The starting design was a 92-residue minibinder that lay with its β-sheet against the Bms1-type G domain of the pre-rRNA-processing protein TSR1 homolog from Xenopus laevis.

Target sequence: PPHLVIAISLHARAVKDDLFSLVQNNEGDILHVNDQIKGLLALVCPKVKQRWCFIQANRDDLCSLLDLAKVADTLLFLLDPQEGWDSYGDYCLSCLFAQGLPSYVLAVQGMNYIPIKKRADIKKQLSKVIENRFTDAKLFQLDTEQEAAVLIRQISTQKQR

Starting design: SRRVRRFARSLTRYFRRRGFNVDVKPASDNLVEVDLNDPDQRAAMRFLVHELDPDFDFDKATEAYAFQTGGGIVYFLIYYRGKYAVFRGRLR

Predicted complex (target, then binder):
């Protein structure tokens, strides 16, 4: 059966369609959602021994988001480089913590659009924001195919909670 | 898990009430599998997918998985032509 990853955007600007194209380019065979039939869903390429199903939760429907999180094998939190998460995203996190989290990873998209000289300060700020809500969490960049490969390897190898 | 076993029984009952002789089984902690190699299970899944999307080309489907969320919402993951098509709906 596929490994179910639920992507949760913690900021209104952290809703990007290119997540799945970056993932597919690193895993070989393409596994993609035909979301024209029902709902907004995306799948990624299968590995020979492990297939993946990536579903992006609709952040406008909190109940659905929380329900998807309950069945996820891994949560993928998507952060904004400038702000991390917005106040709605922070509220979502509070709800998710209260119900209990499965395994998760944190990723930020859009660092490539930040001037190089500012990137170190932004990473420091994000690390502080993350440390306030997450214990020992690592933040991944998700702007390039190589970065997506690192993220997928982390999801594949980390211990399930 | 107990939740996935309960859902497997619920989906089995749903199909049996509609005349399909099937036994849906858990495939993981969160997913059940509808075995498309079993002609009876394939017919059951075709019926349900047709109710959700009459235009879907089910003849090319090779795998089917499902999970349930709150409020009786069920997600179906149908592998066809090298990717998953996803359907969402209620059984009741």

On the binder's second strand, E63 formed a salt bridge with target R51, Y65 rested against target P1 and P2, and F67 sat among target L4, I55, L68 and V71. The third and fourth strands extended this surface, while loop residues N30 and G70 supplied hydrogen bonds. All structures and binding changes here were computed, not measured. Each trial mutated the best binder so far, called the template.

## Trial 1: G70S/Y79R

The predicted verdict on G70S/Y79R was reduced binding. Y79 had lain against target R51, and arginine put a second positive charge there, a plausible source of repulsion. S70 hydrogen-bonded to target D67, as the glycine backbone had. The pose also shifted, and neither mutation could be blamed alone.

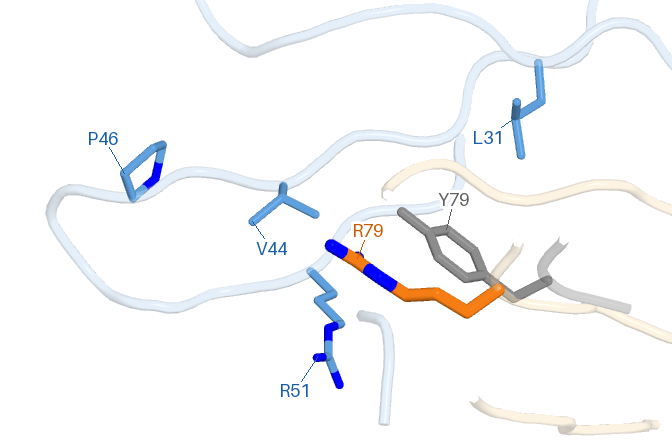
Y79R near target L31, V44, P46 and R51, with the old side chain gray, the new one orange and target residues blue. In every panel, a dashed line is a polar contact in that particular model; the text follows the consensus of the predictions, so the two can differ.

## Trial 2: D53L/Y65F

For D53L/Y65F, the predicted call was little change in binding. F65 kept the tyrosine's contacts with target P1 and P2, suggesting that the hydroxyl was dispensable. L53 reached target Q36, where aspartate had lacked a stable partner. The template stayed as it was.

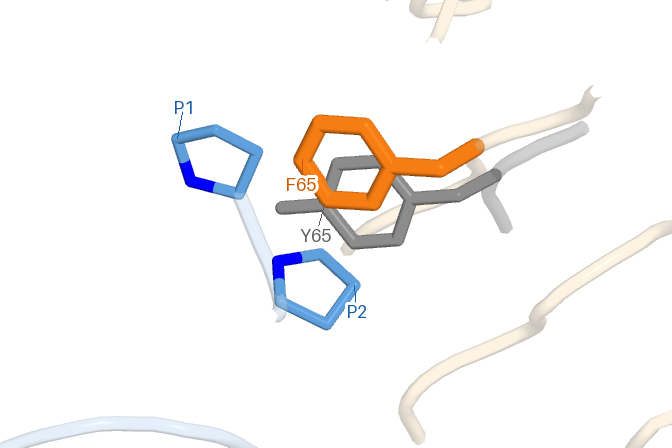
Y65F beside target P1 and P2.

## Trial 3: K83A

The K83A variant was computed to be beneficial and became the template. Lysine had touched target L31 and H32, whereas alanine touched only the leucine. A small side chain may suit this spot, although the contacts alone did not explain the gain.

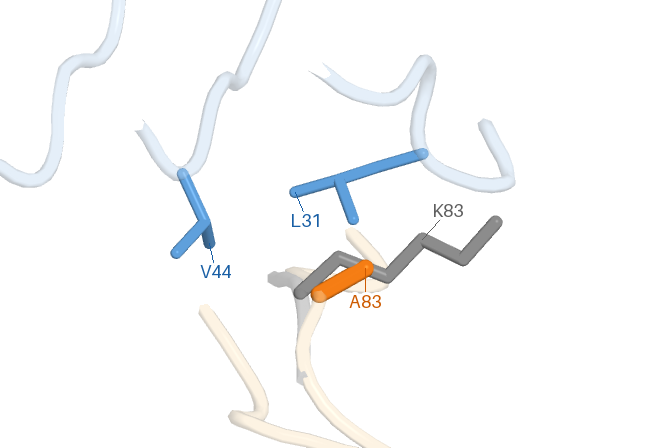
K83A near target L31 and V44, with the old binder laid onto the new pose.

## Trial 4: Y65K

With Y65K, the binder was predicted to underperform the template by a wide margin. It could not be placed reliably on the target, so its new contacts were unknown. Aromatic rings stack well against proline, and a flexible, charged lysine was probably a poor substitute at target P1 and P2.

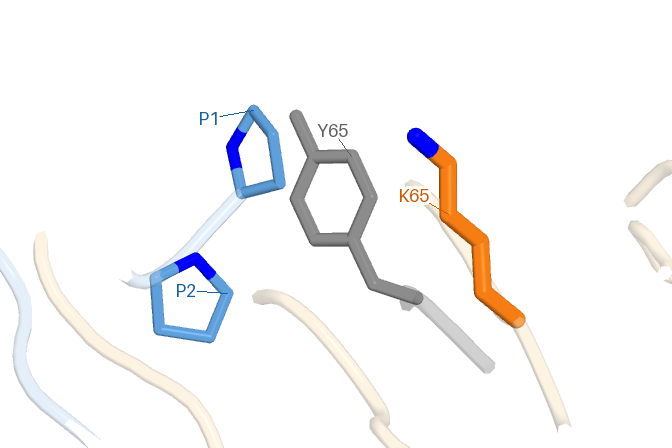
Y65K with target P1 and P2.

## Trial 5: G70S/Y79F

G70S/Y79F left the design a weaker predicted binder. F79 preserved contact with target V44 and R51, and S70 again hydrogen-bonded to target D67. Two losses now shared G70S, hinting that the loop needed glycine's conformational freedom, but that mutation was never tested alone.

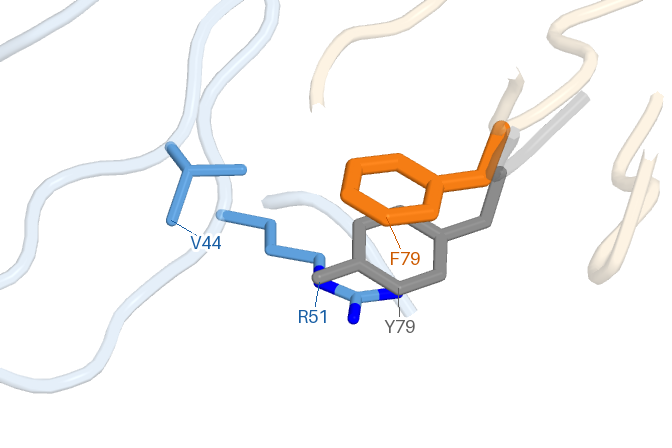
Y79F beside target V44 and R51.

## Trial 6: D40E/T69V

The verdict on D40E/T69V was slightly improved binding in the model, and both were carried forward. Valine met target D67 as threonine had, with a methyl replacing the hydroxyl, which may suit the nonpolar target L68 and V71 nearby. Binder position 40 had no lasting contact before or after, and the source of the gain remained uncertain.

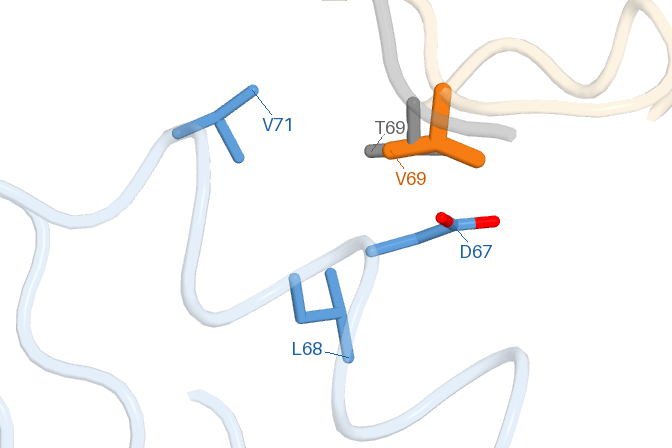
T69V near target D67, L68 and V71.

## Trial 7: L31M/M45L

The computed call on L31M/M45L was essentially no effect, and the pair was dropped. Methionine took over the leucine's contact with target P2, while binder position 45 stayed off the interface. The pose shifted, bringing binder R3 to target K70 and taking binder F67 off target L68 and V71.

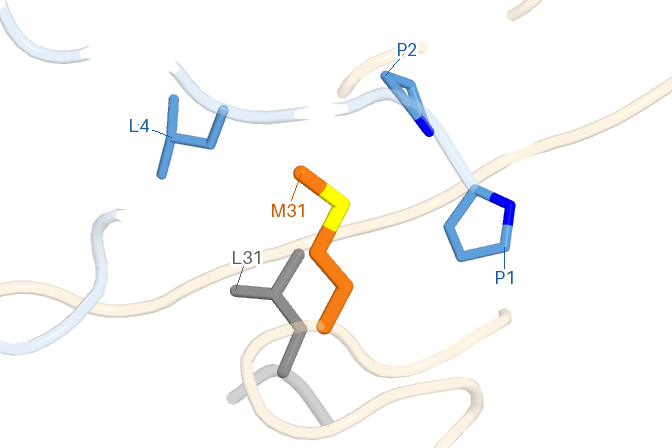
L31M beside target P1, P2 and L4.

## Trial 8: L31M

On its own, L31M was predicted to be inconsequential, so the template stood. Both hydrophobic side chains lay against target P2, which apparently accepted either a branched or a linear partner.

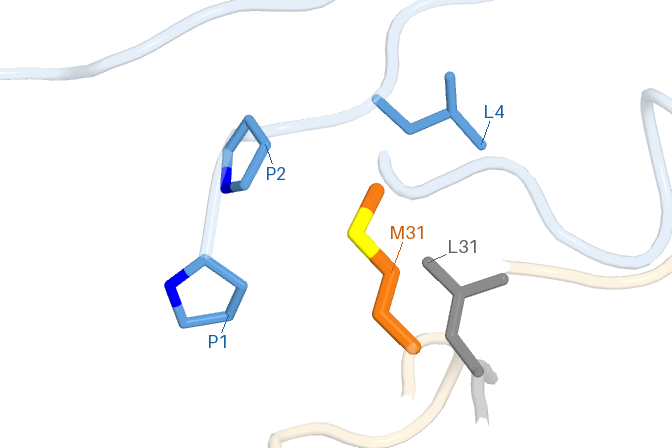
The single mutation L31M with target P1, P2 and L4.

## Trial 9: Y79E/A83S

The Y79E/A83S binder was expected to perform like the template and was not kept. E79 replaced ring packing with a salt bridge to target R51, but binder E63 lost its own bridge to that arginine. S83 hydrogen-bonded to the backbone of target D29, where alanine in this template had no steady partner. Gains and losses may have cancelled.

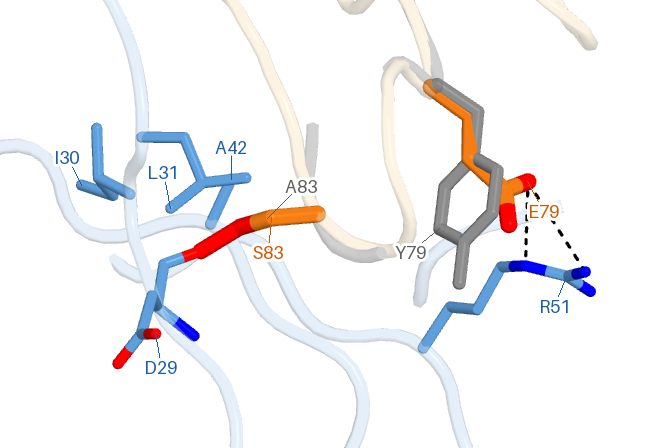
A83S and Y79E with target D29, I30, L31, A42 and R51, the old binder laid onto the new pose.

## Trial 10: R3E/E63R/L77I/Y79R

R3E/E63R/L77I/Y79R made for a far weaker binder in the prediction. R63 lost the salt bridge to target R51, and R79 placed a like charge beside that residue. E3 gave up faint contacts with target K70 and V71, while I77 kept target C53 and added target P2. Unfavorable charge around target R51 was the likeliest cause, though it was not isolated.

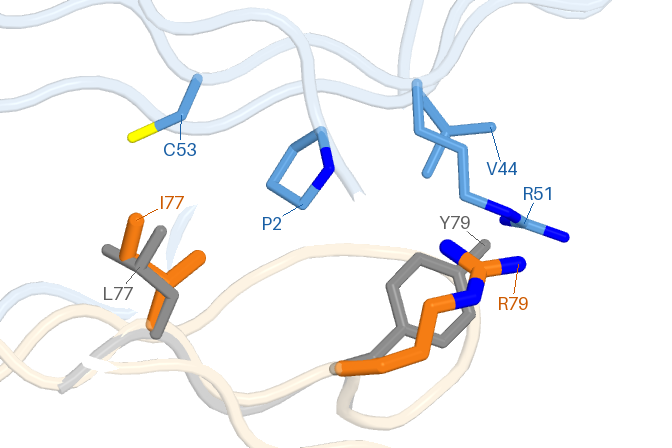
Y79R and L77I with target P2, V44, R51 and C53, the old binder laid onto the new pose.

## Trial 11: N21D/L31M/Q68E/R81N

The modelled verdict on N21D/L31M/Q68E/R81N was improved binding, and all four entered the template. In a shifted pose, M31 reached target P1 as well as P2. E68 only grazed target V71, as glutamine had, and binder positions 21 and 81 remained without stable contacts. The binder's more negative charge may have helped, but no single mutation could be credited.

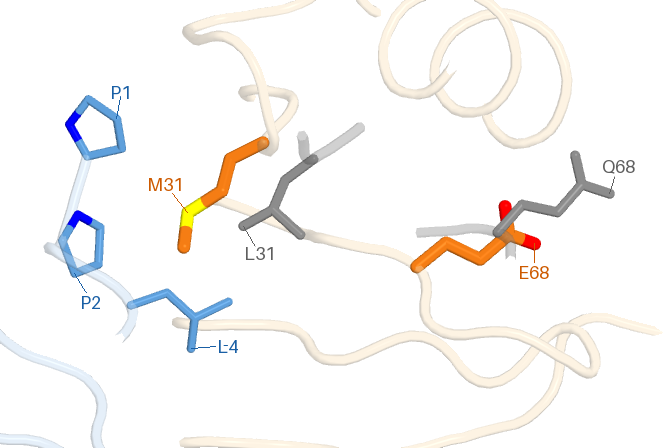
L31M and Q68E, shown with target P1, P2 and L4.

## Trial 12: F67W

For F67W, the predicted call was reduced binding. Phenylalanine had nestled against target L4, I55 and V71, and tryptophan lost the isoleucine contact. The larger indole probably fitted this hydrophobic patch less well.

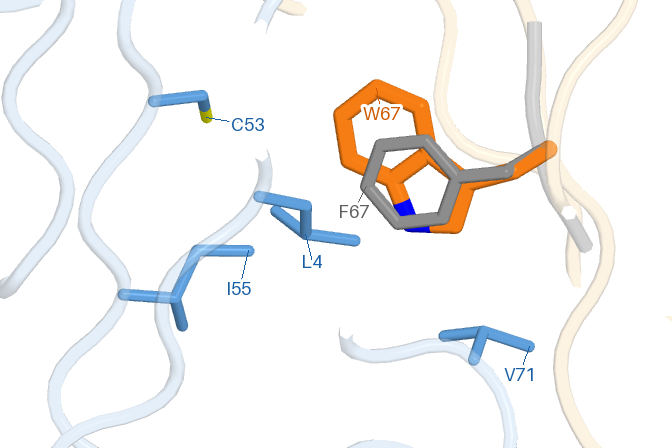
F67W among target L4, C53, I55 and V71.

## Trial 13: E63Y/V86K

The E63Y/V86K variant was computed to be probably detrimental. Y63 merely brushed target R51, sacrificing the salt bridge. K86 kept valine's contacts with target I37 and L40, and added a salt bridge to target D35 and a hydrogen bond to the target L40 backbone. These additions may have been too little to compensate.

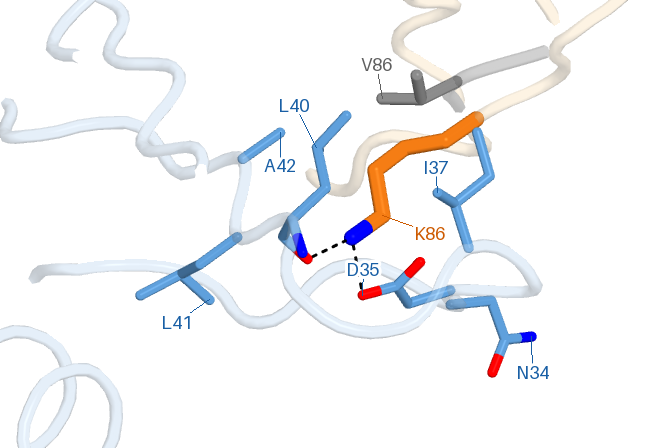
V86K with target N34, D35, I37, L40, L41 and A42.

## Trial 14: Y79Q/F87W

With Y79Q/F87W, the binder was predicted to outperform the template, and replaced it. Q79 retained contact with target V44 but no longer leaned on target R51. W87 skimmed target I37 just as phenylalanine had, and binder Y84 gained target L43. The contacts did not reveal which mutation helped.

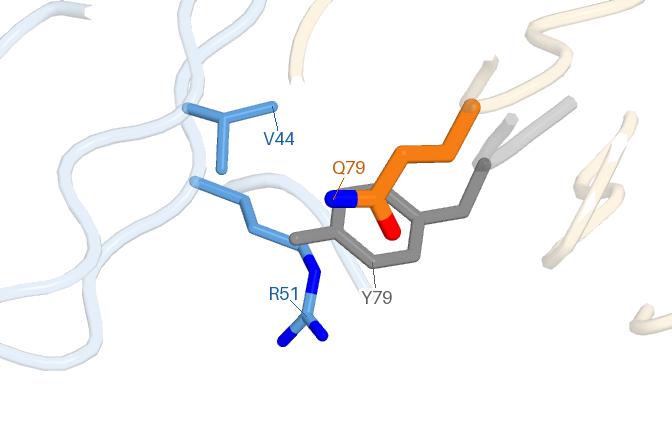
Y79Q beside target V44 and R51.

## Trial 15: A27M/Y75F

A27M/Y75F left the design a much weaker predicted binder. M27 settled against target P1, which alanine had hardly reached, and F75 added target I37 and L68 to target L40 and I55. However, binder M31, F67 and Q79 lost target P1, I55 and V44, respectively. New local packing may have come at the expense of the wider fit.

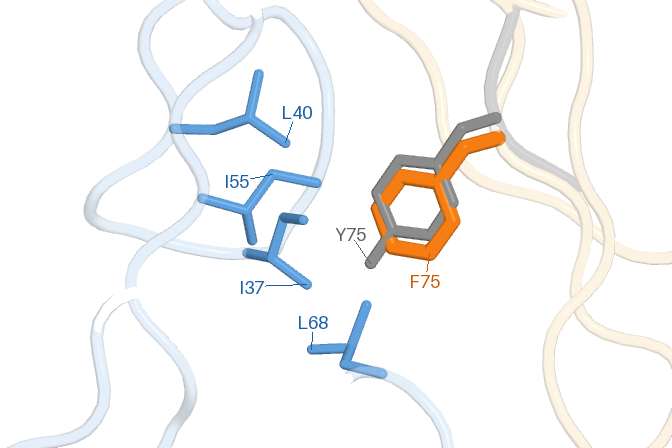
Y75F among target I37, L40, I55 and L68.

## Trial 16: G82E

The verdict on G82E was essentially unchanged predicted binding, and glycine stayed. It had made only glancing contact with target L31 and V44, whereas glutamate approached the like-charged target D29. A new backbone hydrogen bond between binder D29 and target R161 may have offset any repulsion.

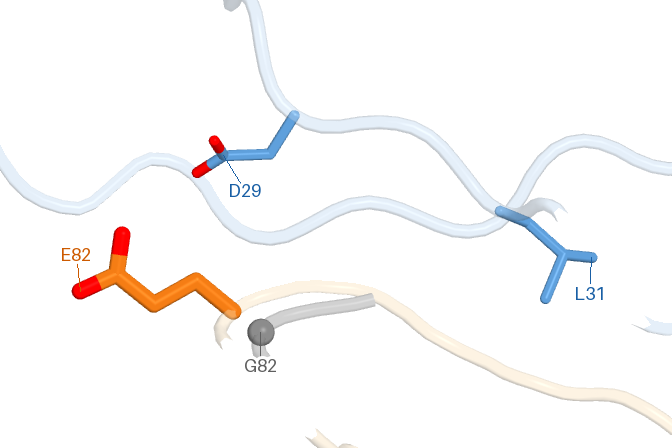
G82E near target D29 and L31.

## Trial 17: A83F/Y84T

The computed call on A83F/Y84T was greatly reduced binding. Y84 had spanned target P2, A42, L43, V44 and R51, but threonine reached only target L31 and A42. F83 added target I30 and L31 to alanine's contact with target H32. Losing the broad tyrosine ring was a likely cause, although bulk at binder position 83 may also have hurt.

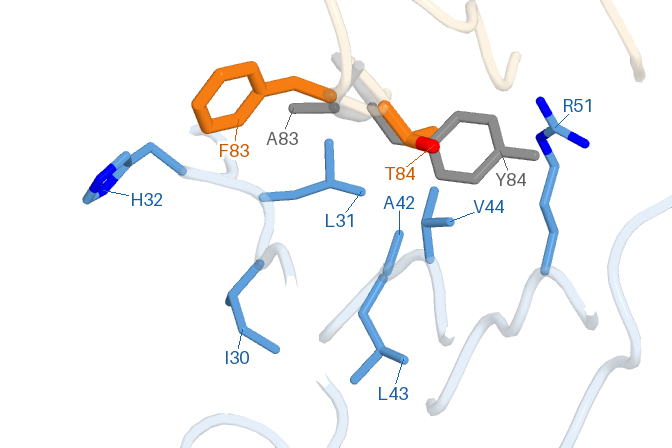
Y84T and A83F with target I30, L31, H32, A42, L43, V44 and R51.

## The final design and what the target wants

The overall best design came from trial 14 and was predicted to bind far better than the start, with a confidently modelled interface. It carried N21D/L31M/D40E/Q68E/T69V/Y79Q/R81N/K83A/F87W.

Final design: SRRVRRFARSLTRYFRRRGFDVDVKPASDNMVEVDLNDPEQRAAMRFLVHELDPDFDFDKATEAYAFEVGGGIVYFLIQYNGAYAVWRGRLR

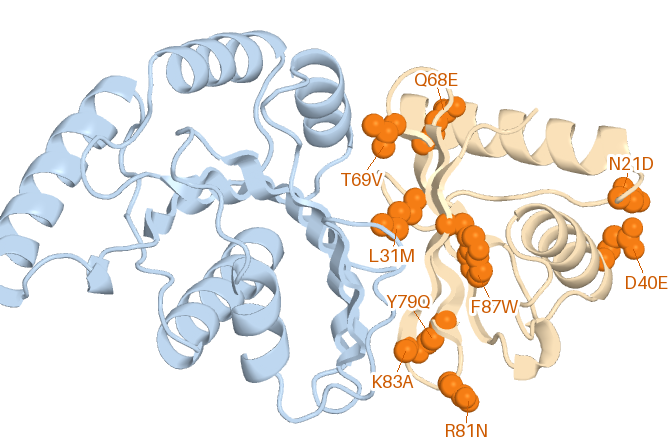
The final complex, with the target pale blue, the binder pale orange and side chains that differ from the start as orange spheres.

The predictions favor a binder sheet with well-fitted aromatic rings: tyrosine or phenylalanine at position 65 against target P1 and P2, phenylalanine at 67 against target L4 and I55, and probably tyrosines at 75 and 84. Around these, they favor an acidic partner for target R51, supplied by binder E63, and a small residue at 83. Binder V69, G70 and Q79 also belonged to the preferred surface, although the evidence for each came from combined mutations.

The predictions disfavor lysine at binder position 65 and tryptophan at 67 and, less directly, positive charge near target R51. They also give no reason to pursue extra contacts at the cost of existing packing.